Designing a nanobody against a Streptomyces mirabilis DUF317 protein

The target is a DUF317 domain-containing protein from Streptomyces mirabilis.

Target sequence: MNGEALRLREWQLGPGQPTLVLEQFSAEEFNLIVDDRADVHFSSKDGRFYLGWFPLGRPGTDGQGWKIADTGTATVRGYHLSFDTETPADIVAAAVARVLETSPRL

Starting nanobody, numbered sequentially along the chain: DVQLVESGGGLVHPGGSLRLSCAASGRLSDNYTVGWFRQAPGKDREFVAAIILRVDVSYYADSVQGRFTISRDNDKNSVYLQMNSLKPEDTAVYYCAAVYGLIVGTSVSSFAYWGRGTQVTVSS

In silico complex, binder last:
Amino acid sequence: MNGEALRLREWQLGPGQPTLVLEQFSAEEFNLIVDDRADVHFSSKDGRFYLGWFPLGRPGTDGQGWKIADTGTATVRGYHLSFDTETPADIVAAAVARVLETSPRL
Amino acid sequence: DVQLVESGGGLVHPGGSLRLSCAASGRLSDNYTVGWFRQAPGKDREFVAAIILRVDVSYYADSVQGRFTISRDNDKNSVYLQMNSLKPEDTAVYYCAAVYGLIVGTSVSSFAYWGRGTQVTVSS
Repeated sequence: MNGEALRLREWQLGPGQPTLVLEQFSAEEFNLIVDDRADVHFSSKDGRFYLGWFPLGRPGTDGQGWKIADTGTATVRGYHLSFDTETPADIVAAAVARVLETSPRL
Repeated sequence: DVQLVESGGGLVHPGGSLRLSCAASGRLSDNYTVGWFRQAPGKDREFVAAIILRVDVSYYADSVQGRFTISRDNDKNSVYLQMNSLKPEDTAVYYCAAVYGLIVGTSVSSFAYWGRGTQVTVSS
């Protein structure tokens, strides 16, 4: 019988630096609004993509810190994603980077 | 194409409230952004409020923040503008506007479809 203890993973925790996400959006391609709550809203100029950052949690939610949405096309439905305020920004950044990579600039 | 019809305008005393409705022809998909603009006599049309339906995100002009609330009917056929603590400066024709897309924008050029407007008059 193998009596070795299970190896434990060190799981990433803490919200980290939101700039890892926010720096991926240029003013040439995206519009930006920062509202009175300091929430940050990006939309692509073609209207296809939205990212919101809610540092204090989105009102009316249970701690939603990030929201991502895509409209889709006439033939393929869009999607949305959300992450808690405690989600490491580096995880959110990886998701955003993947979205932008698979939706190349024409 | 989208046809928009505003209703709920009228005459109200300062400090009063009104709720405007914007009804869309057919069903507005969640991929629309819907806004309200207003135009006072002798002035340019100006942004009031918008809602990005897909993400249920609302944003407002500074002049109405805290007094006006934009919202969507659960049946997704109408958008409302609740206007509280009305002032004479809010007197204008109010226009509903819509555009396909997840739009963070406050200019007239950001919106594609427009209603004919409804008059709001705030007066003693």

Every structure and binding outcome here comes from computation rather than experiment.

With I52M+R54M+V55T introduced into CDR2, the binder's predicted affinity rises. Met52 lies against target Tyr50, as isoleucine does. Met54 trades the arginine's hydrogen bond to the target's Gly78 backbone for packing against Asp70, Thr71 and Tyr79, which may suit a flexible, uncharged side chain. Thr55 leaves target Tyr50 but keeps the contact with Lys67 and the backbone hydrogen bond to Arg58. Nearby, binder Val57 gains contact with target Phe54 and Arg58. No single change can take the credit, and all three pass into the template, the best design so far, on which new changes are made.

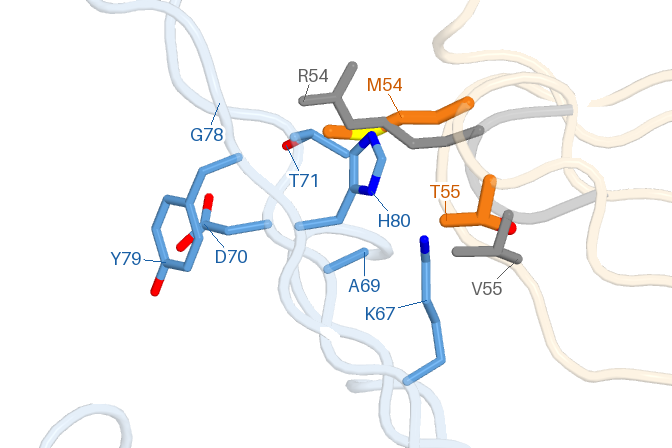
R54M and V55T near target Lys67, Asp70, Thr71, Gly78 and Tyr79, with old side chains gray, new ones orange and target residues blue. Only one of the repeated predictions is pictured each time, with dashes for its possible hydrogen bonds; the discussion ignores those that don't recur across predictions.

Judged against the template, the L102G design's predicted hold on the target is far looser. Leu102, in CDR3, nestles among target Phe49, Tyr50, Ala69, Asp70 and Thr71, and its backbone hydrogen-bonds to that of Gly47. With glycine, the binder cannot be placed reliably on the target. The leucine is probably a central hydrophobic anchor, and it stays.

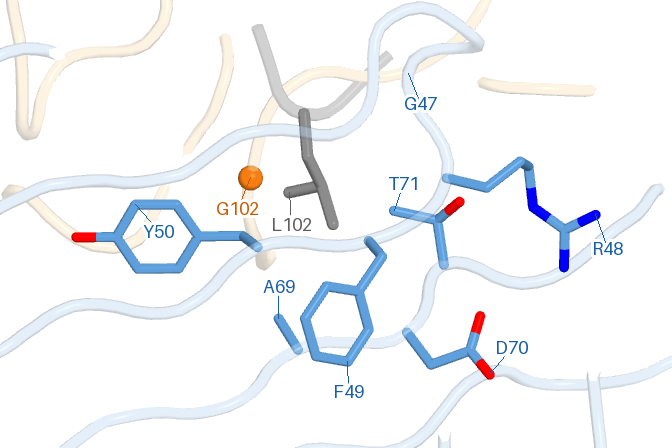
L102G among target Gly47, Phe49, Tyr50, Ala69, Asp70 and Thr71.

S58T leaves this binder's predicted affinity about unchanged. Serine and threonine both only graze target His41, so the added methyl group seems to be tolerated without finding a use. The template keeps Ser58.

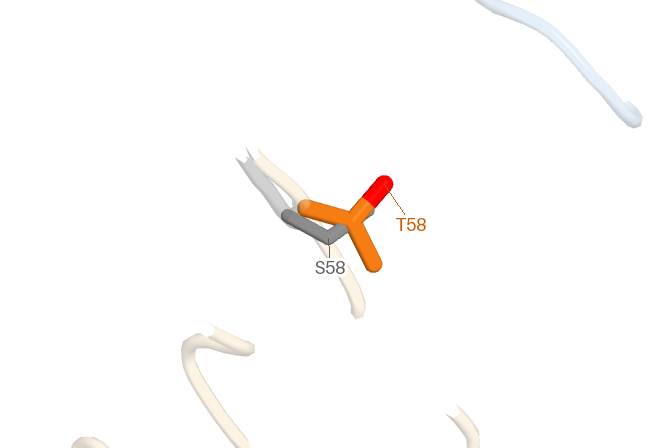
S58T, with no target residue close enough to draw.

The affinity of the S58T+Y100R+S110D design is expected to stay level with the template's. Thr58 again skims target His41, and binder positions 100 and 110 have no lasting contact before or after the change. Elsewhere, binder Ile103 reaches target Gly47 while Met54 leaves target Tyr79. The design is set aside.

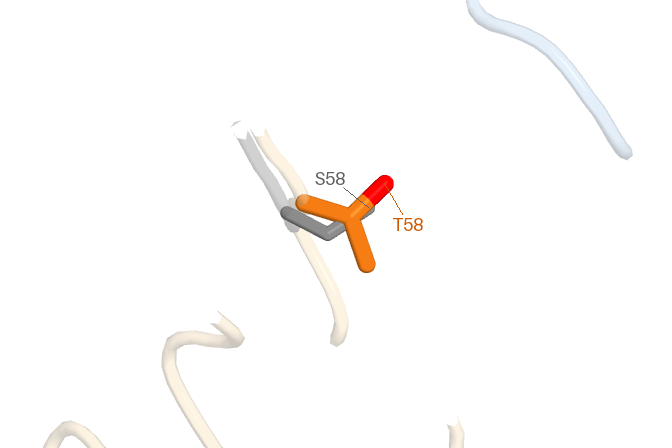
The S58T site in the combined design, with no target residue in range.

With S110D introduced alone, predicted affinity holds steady. Neither serine nor aspartate at this CDR3 position consistently meets the target, so the new charge has no evident partner. The template is unchanged.

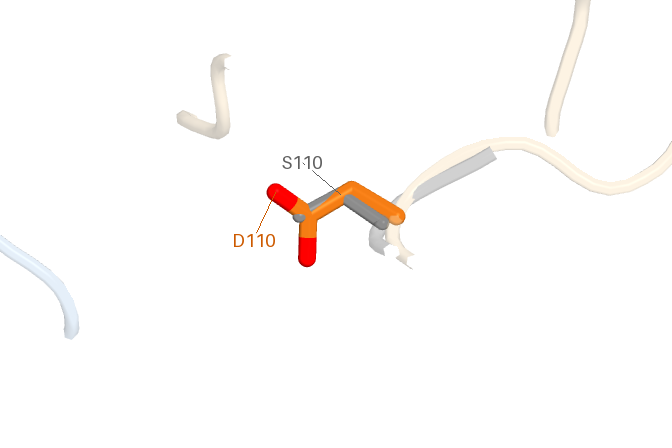
S110D, with no target residue near enough to show.

Compared with the template, the Y100R design's modelled hold is neither firmer nor looser. Binder Met54 loses touch with target Tyr79, at no apparent cost. Swapping an aromatic ring for a positive charge probably matters little because neither side chain settles against the target. Tyr100 is retained.

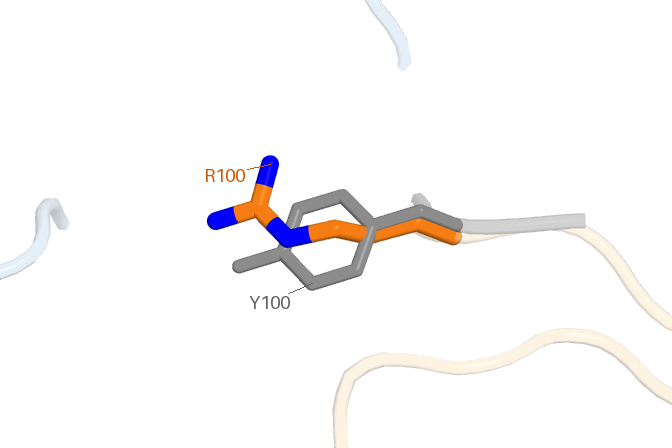
Y100R, with no target residue within drawing distance.

V108P keeps the computed affinity about where it is. Proline restricts the backbone and can disturb a loop, but position 108 makes no persistent contact with either residue, and the rest of the interface is preserved. Val108 stays.

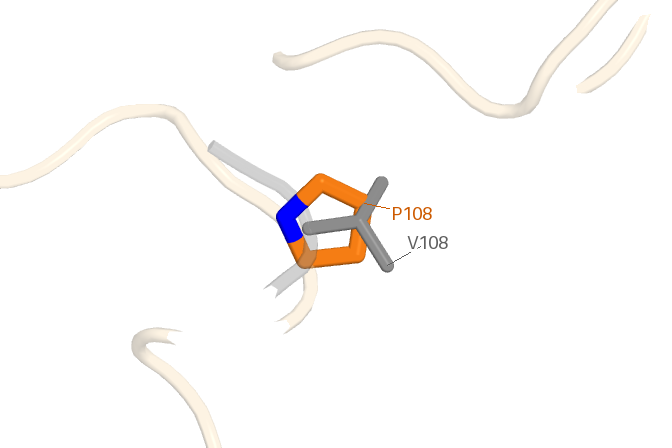
V108P, with no target residue close enough to appear.

The T106L design's affinity is predicted to sink below the template's. Thr106 only brushes target Ile33, whereas leucine rests against it, a seemingly natural hydrophobic pairing. Other contacts shift, however: binder Val104 gains target Asn31, for example, while binder Val57 loses target Phe54. The larger side chain may nudge the binder into a less favorable position, and the change is dropped.

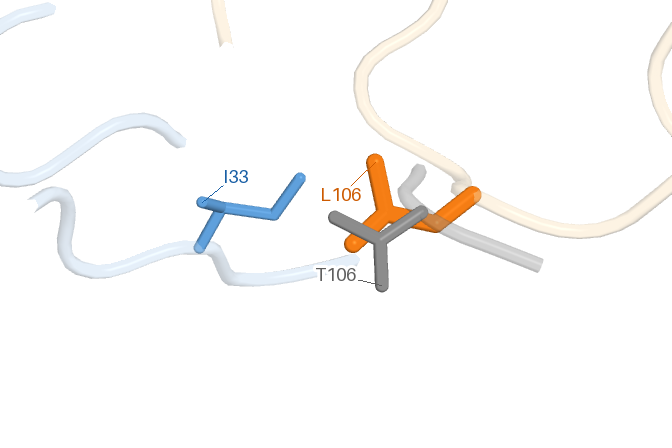
T106L beside target Ile33.

With N31S+T55N+D56T introduced, predicted affinity falls. Binder Ser31 hydrogen-bonds to target Thr71, which the asparagine simply leans against. Asn55 preserves the threonine's contacts with target Arg58 and Lys67, and Thr56 hydrogen-bonds to Arg58, which Asp56 hardly reaches. These contacts do not explain the decline, although added hydrogen bonds need not help when polar groups must shed water to form them. None of the changes is kept.

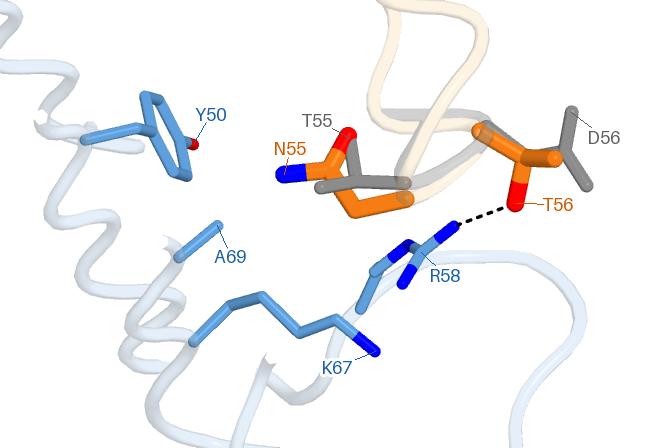
T55N and D56T near target Tyr50, Arg58, Lys67 and Ala69.

Judged against the template, the M52Y+M54N+T55D design's predicted hold is far looser. In the template, Met52 meets target Tyr50, Met54 spans target Asp70, Thr71 and Tyr79, and Thr55 engages target Arg58 and Lys67. The new design yields no trustworthy bound arrangement. A bulky ring, a shorter polar side chain or a new charge could each upset this CDR2 surface, but their effects cannot be separated. The template stands.

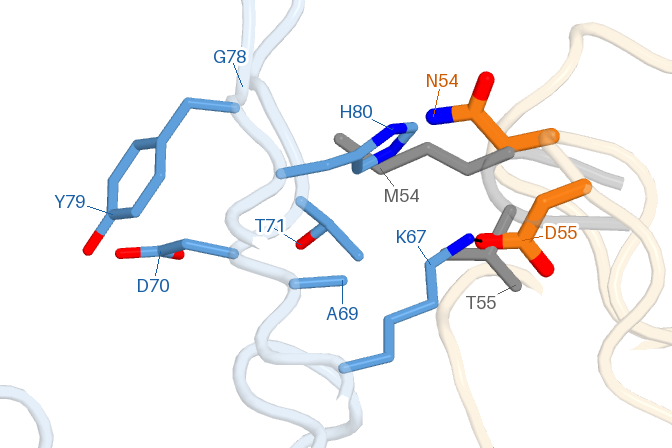
M54N and T55D near target Lys67, Asp70, Thr71 and Tyr79.

T106D raises the binder's predicted affinity. Aspartate sits against target Ile33, which threonine only brushes, while binder Met54 gives up target Tyr79. Reaching Ile33 cannot be the whole explanation, since leucine does so too and fares worse. Aspartate's smaller size or negative charge may be the difference, though no charged partner is evident. Asp106 joins the template.

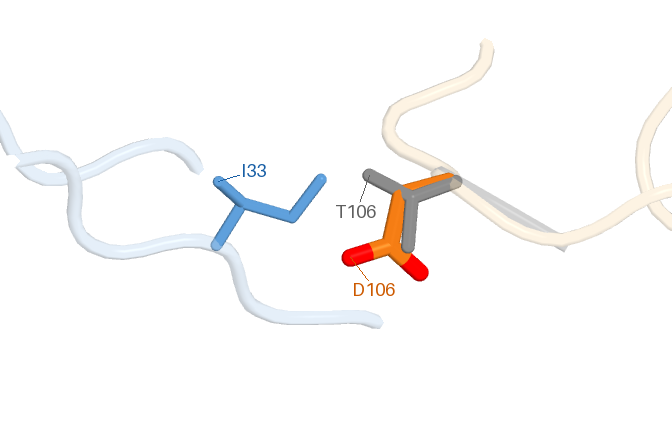
T106D beside target Ile33.

The T55L design's affinity is expected to drop below that of the new template. Leucine keeps the backbone hydrogen bond to target Arg58 but exchanges Lys67 for Tyr50, Ala69 and His80. Meanwhile binder Asn31, Met54 and Leu102 lose contact with target Thr71, Asp70 and Phe49, respectively. Leucine appears to win its packing at the expense of other residues, and Thr55 stays.

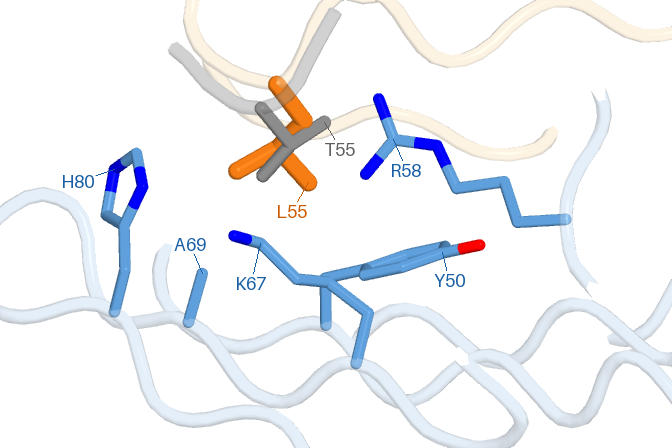
T55L among target Tyr50, Arg58, Lys67, Ala69 and His80.

With S58D+Y59W+G105R introduced, predicted affinity falls sharply. Asp58, like serine, scarcely reaches target His41. Tyr59 lies across target Ile33 and His41, whereas tryptophan keeps only Ile33. Arg105 meets and hydrogen-bonds to target Asn31, replacing a glycine that just skims target Ile33. The new charges, the larger ring or the loss of glycine's flexibility could be responsible, and all three changes are discarded.

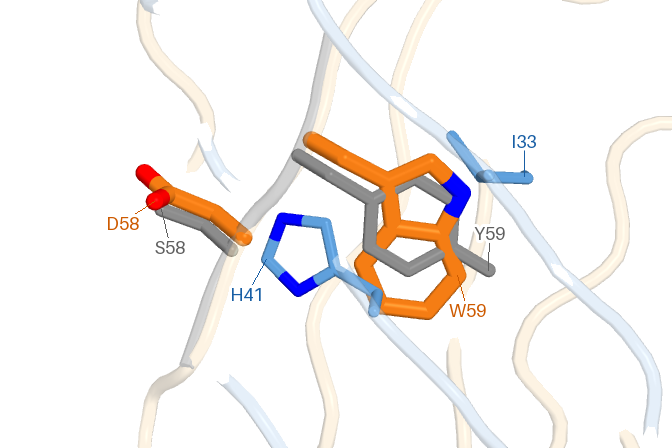
Y59W and S58D near target Ile33 and His41.

Relative to the template, the D106S design's computed hold is looser. Serine makes only glancing contact with target Ile33, much as threonine does, and the aspartate's closer fit is lost. This supports the inference that a carboxylate suits the position better than a small hydroxyl side chain. Asp106 remains.

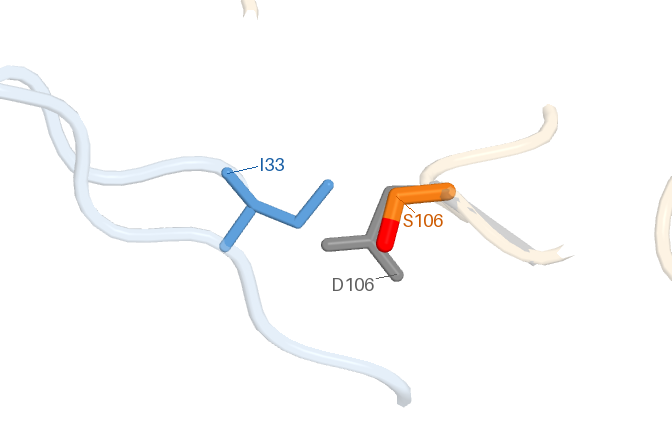
D106S beside target Ile33.

V57I+L102I+G105D greatly lowers the predicted affinity. Ile57 keeps the valine's contacts with target Tyr50, Phe54 and Arg58 and adds Lys67, while Asp105 gains a hydrogen bond to target Asn31. Ile102 retains the backbone bond to target Gly47 but loses Phe49 and Asp70. Isoleucine branches closer to the backbone than leucine and may fill this site less well, although the loss of binder Gly105 is another candidate. No change is isolated, and none is adopted.

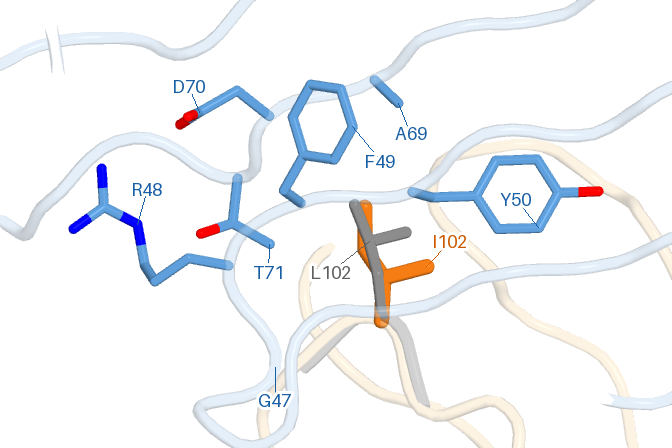
L102I among target Gly47, Phe49, Tyr50, Ala69, Asp70 and Thr71.

The G101T design's affinity is predicted to sink far below the template's. Glycine only grazes target Gly47, whereas threonine presses against it and hydrogen-bonds to its backbone. However, binder Leu102 loses target Phe49, and binder Asn31 and Met54 both leave target Thr71, with Met54 moving to Gly78 and Tyr79. A side chain next to the leucine anchor probably alters how the loop sits, so Gly101 is kept.

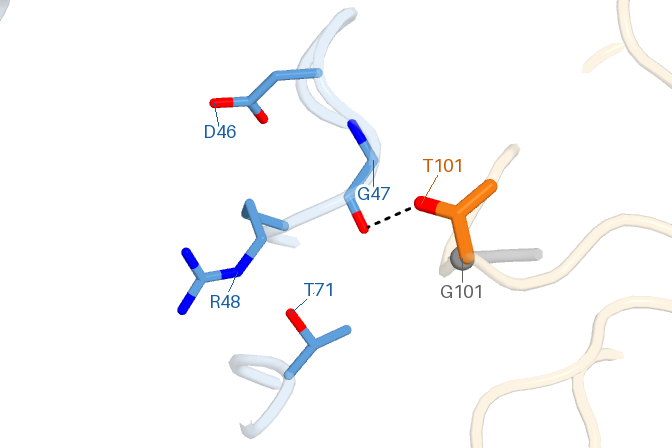
G101T near target Asp46, Gly47, Arg48 and Thr71.

With M52Q+T55V+A112D introduced, modelled affinity falls steeply. Gln52 still meets target Tyr50, Val55 keeps the contacts with target Arg58 and Lys67, and position 112 has no stable partner either way. Binder Ile103 gains target Gly47, while Leu102 again loses target Phe49. A polar amide may suit the Tyr50 ring less well than methionine, but such modest shifts do not account for so large a decline. The design is rejected.

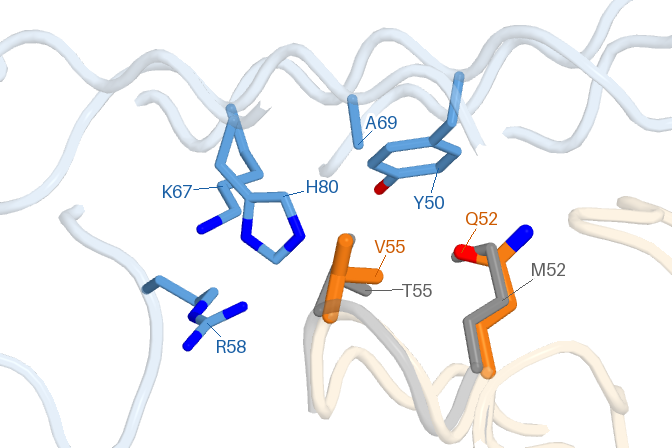
T55V and M52Q near target Tyr50, Arg58 and Lys67.

Judged against the template, which now carries Asp106, the S110D design's predicted hold is firmer. Position 110 still forms no lasting contact. Binder Ile103 gains target Gly47 and Val104 loses target Phe42, but the Gly47 contact also appears in designs that do not improve, so the cause is unclear. Because S110D is neutral alongside Thr106, its benefit seems to depend on Asp106, perhaps through the shape of CDR3. Asp110 enters the template.

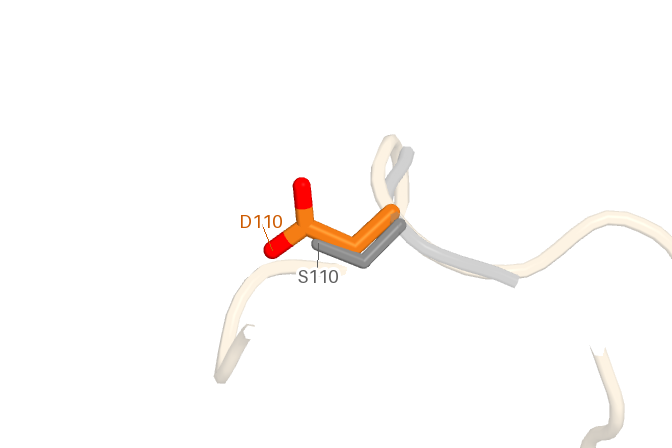
S110D, with no target residue near enough to draw.

S58L sharply lowers this binder's predicted affinity. Leucine, like serine, only skims target His41. Elsewhere, binder Ile103 loses target Gly47, and Met54 picks up target Gly78 and Tyr79. The local contacts offer no explanation, but since threonine is tolerated on an earlier template, a large hydrophobic side chain may disturb the binder's own structure here. Ser58 stays.

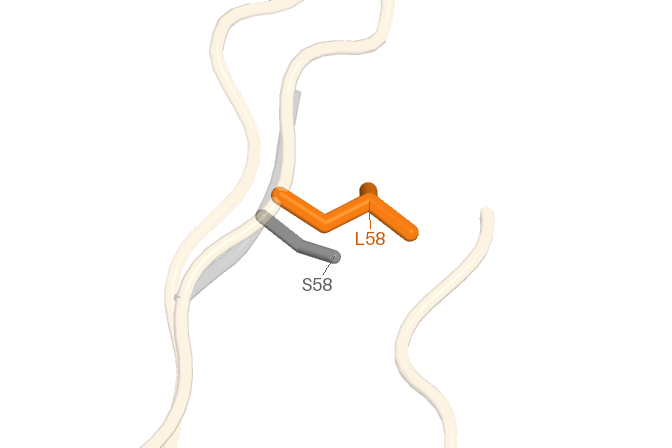
S58L, with no target residue within drawing distance.

The best design overall is I52M+R54M+V55T+T106D+S110D. It is predicted to bind far better than the starting nanobody, and its interface is modelled with confidence.

Final sequence: DVQLVESGGGLVHPGGSLRLSCAASGRLSDNYTVGWFRQAPGKDREFVAAIMLMTDVSYYADSVQGRFTISRDNDKNSVYLQMNSLKPEDTAVYYCAAVYGLIVGDSVSDFAYWGRGTQVTVSS

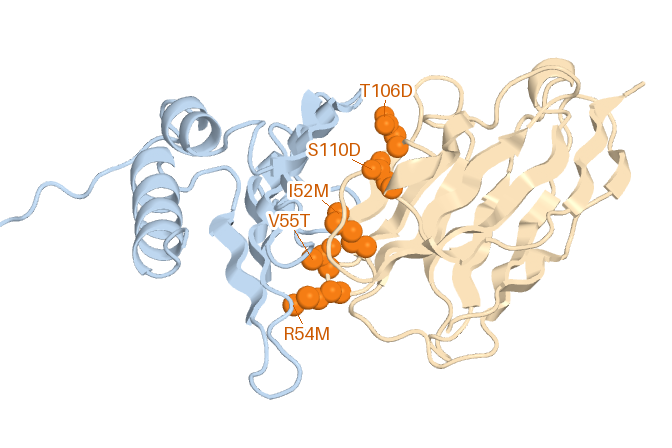
The whole final complex, with the target pale blue, the binder pale orange and the side chains that differ from the start as orange spheres.

The predictions favor a binder anchored through CDR3. Leu102 fills the site formed by target Phe49, Tyr50, Ala69, Asp70 and Thr71, with backbone hydrogen bonds to Ser43 and Gly47. Binder Val104, which is never varied, adds nonpolar contact with target Ile33, His41 and Tyr50. Around these residues, the favored choices are glycine at 101, aspartate at 106 beside target Ile33 and, once that is present, aspartate at 110.

In CDR2, the predictions favor flexible, nonpolar Met52 and Met54 together with compact Thr55. Met52 meets target Tyr50, Met54 finishes against target Asp70, Thr71 and His80, and Thr55 engages target Arg58 and Lys67. Binder Val57 covers target Tyr50, Phe54 and Arg58, the ring of binder Tyr59 covers target Ile33 and His41, and position 58 does best with a small hydroxyl side chain.

The single changes to avoid are glycine at 102, threonine at 101, serine at 106 and leucine at 55, 58 or 106. Replacing Gly105 or Met52 is also suspect, though the evidence comes only from combined changes. Across these designs, preserving the fit around Leu102 appears to serve predicted binding better than adding bulk or hydrogen bonds.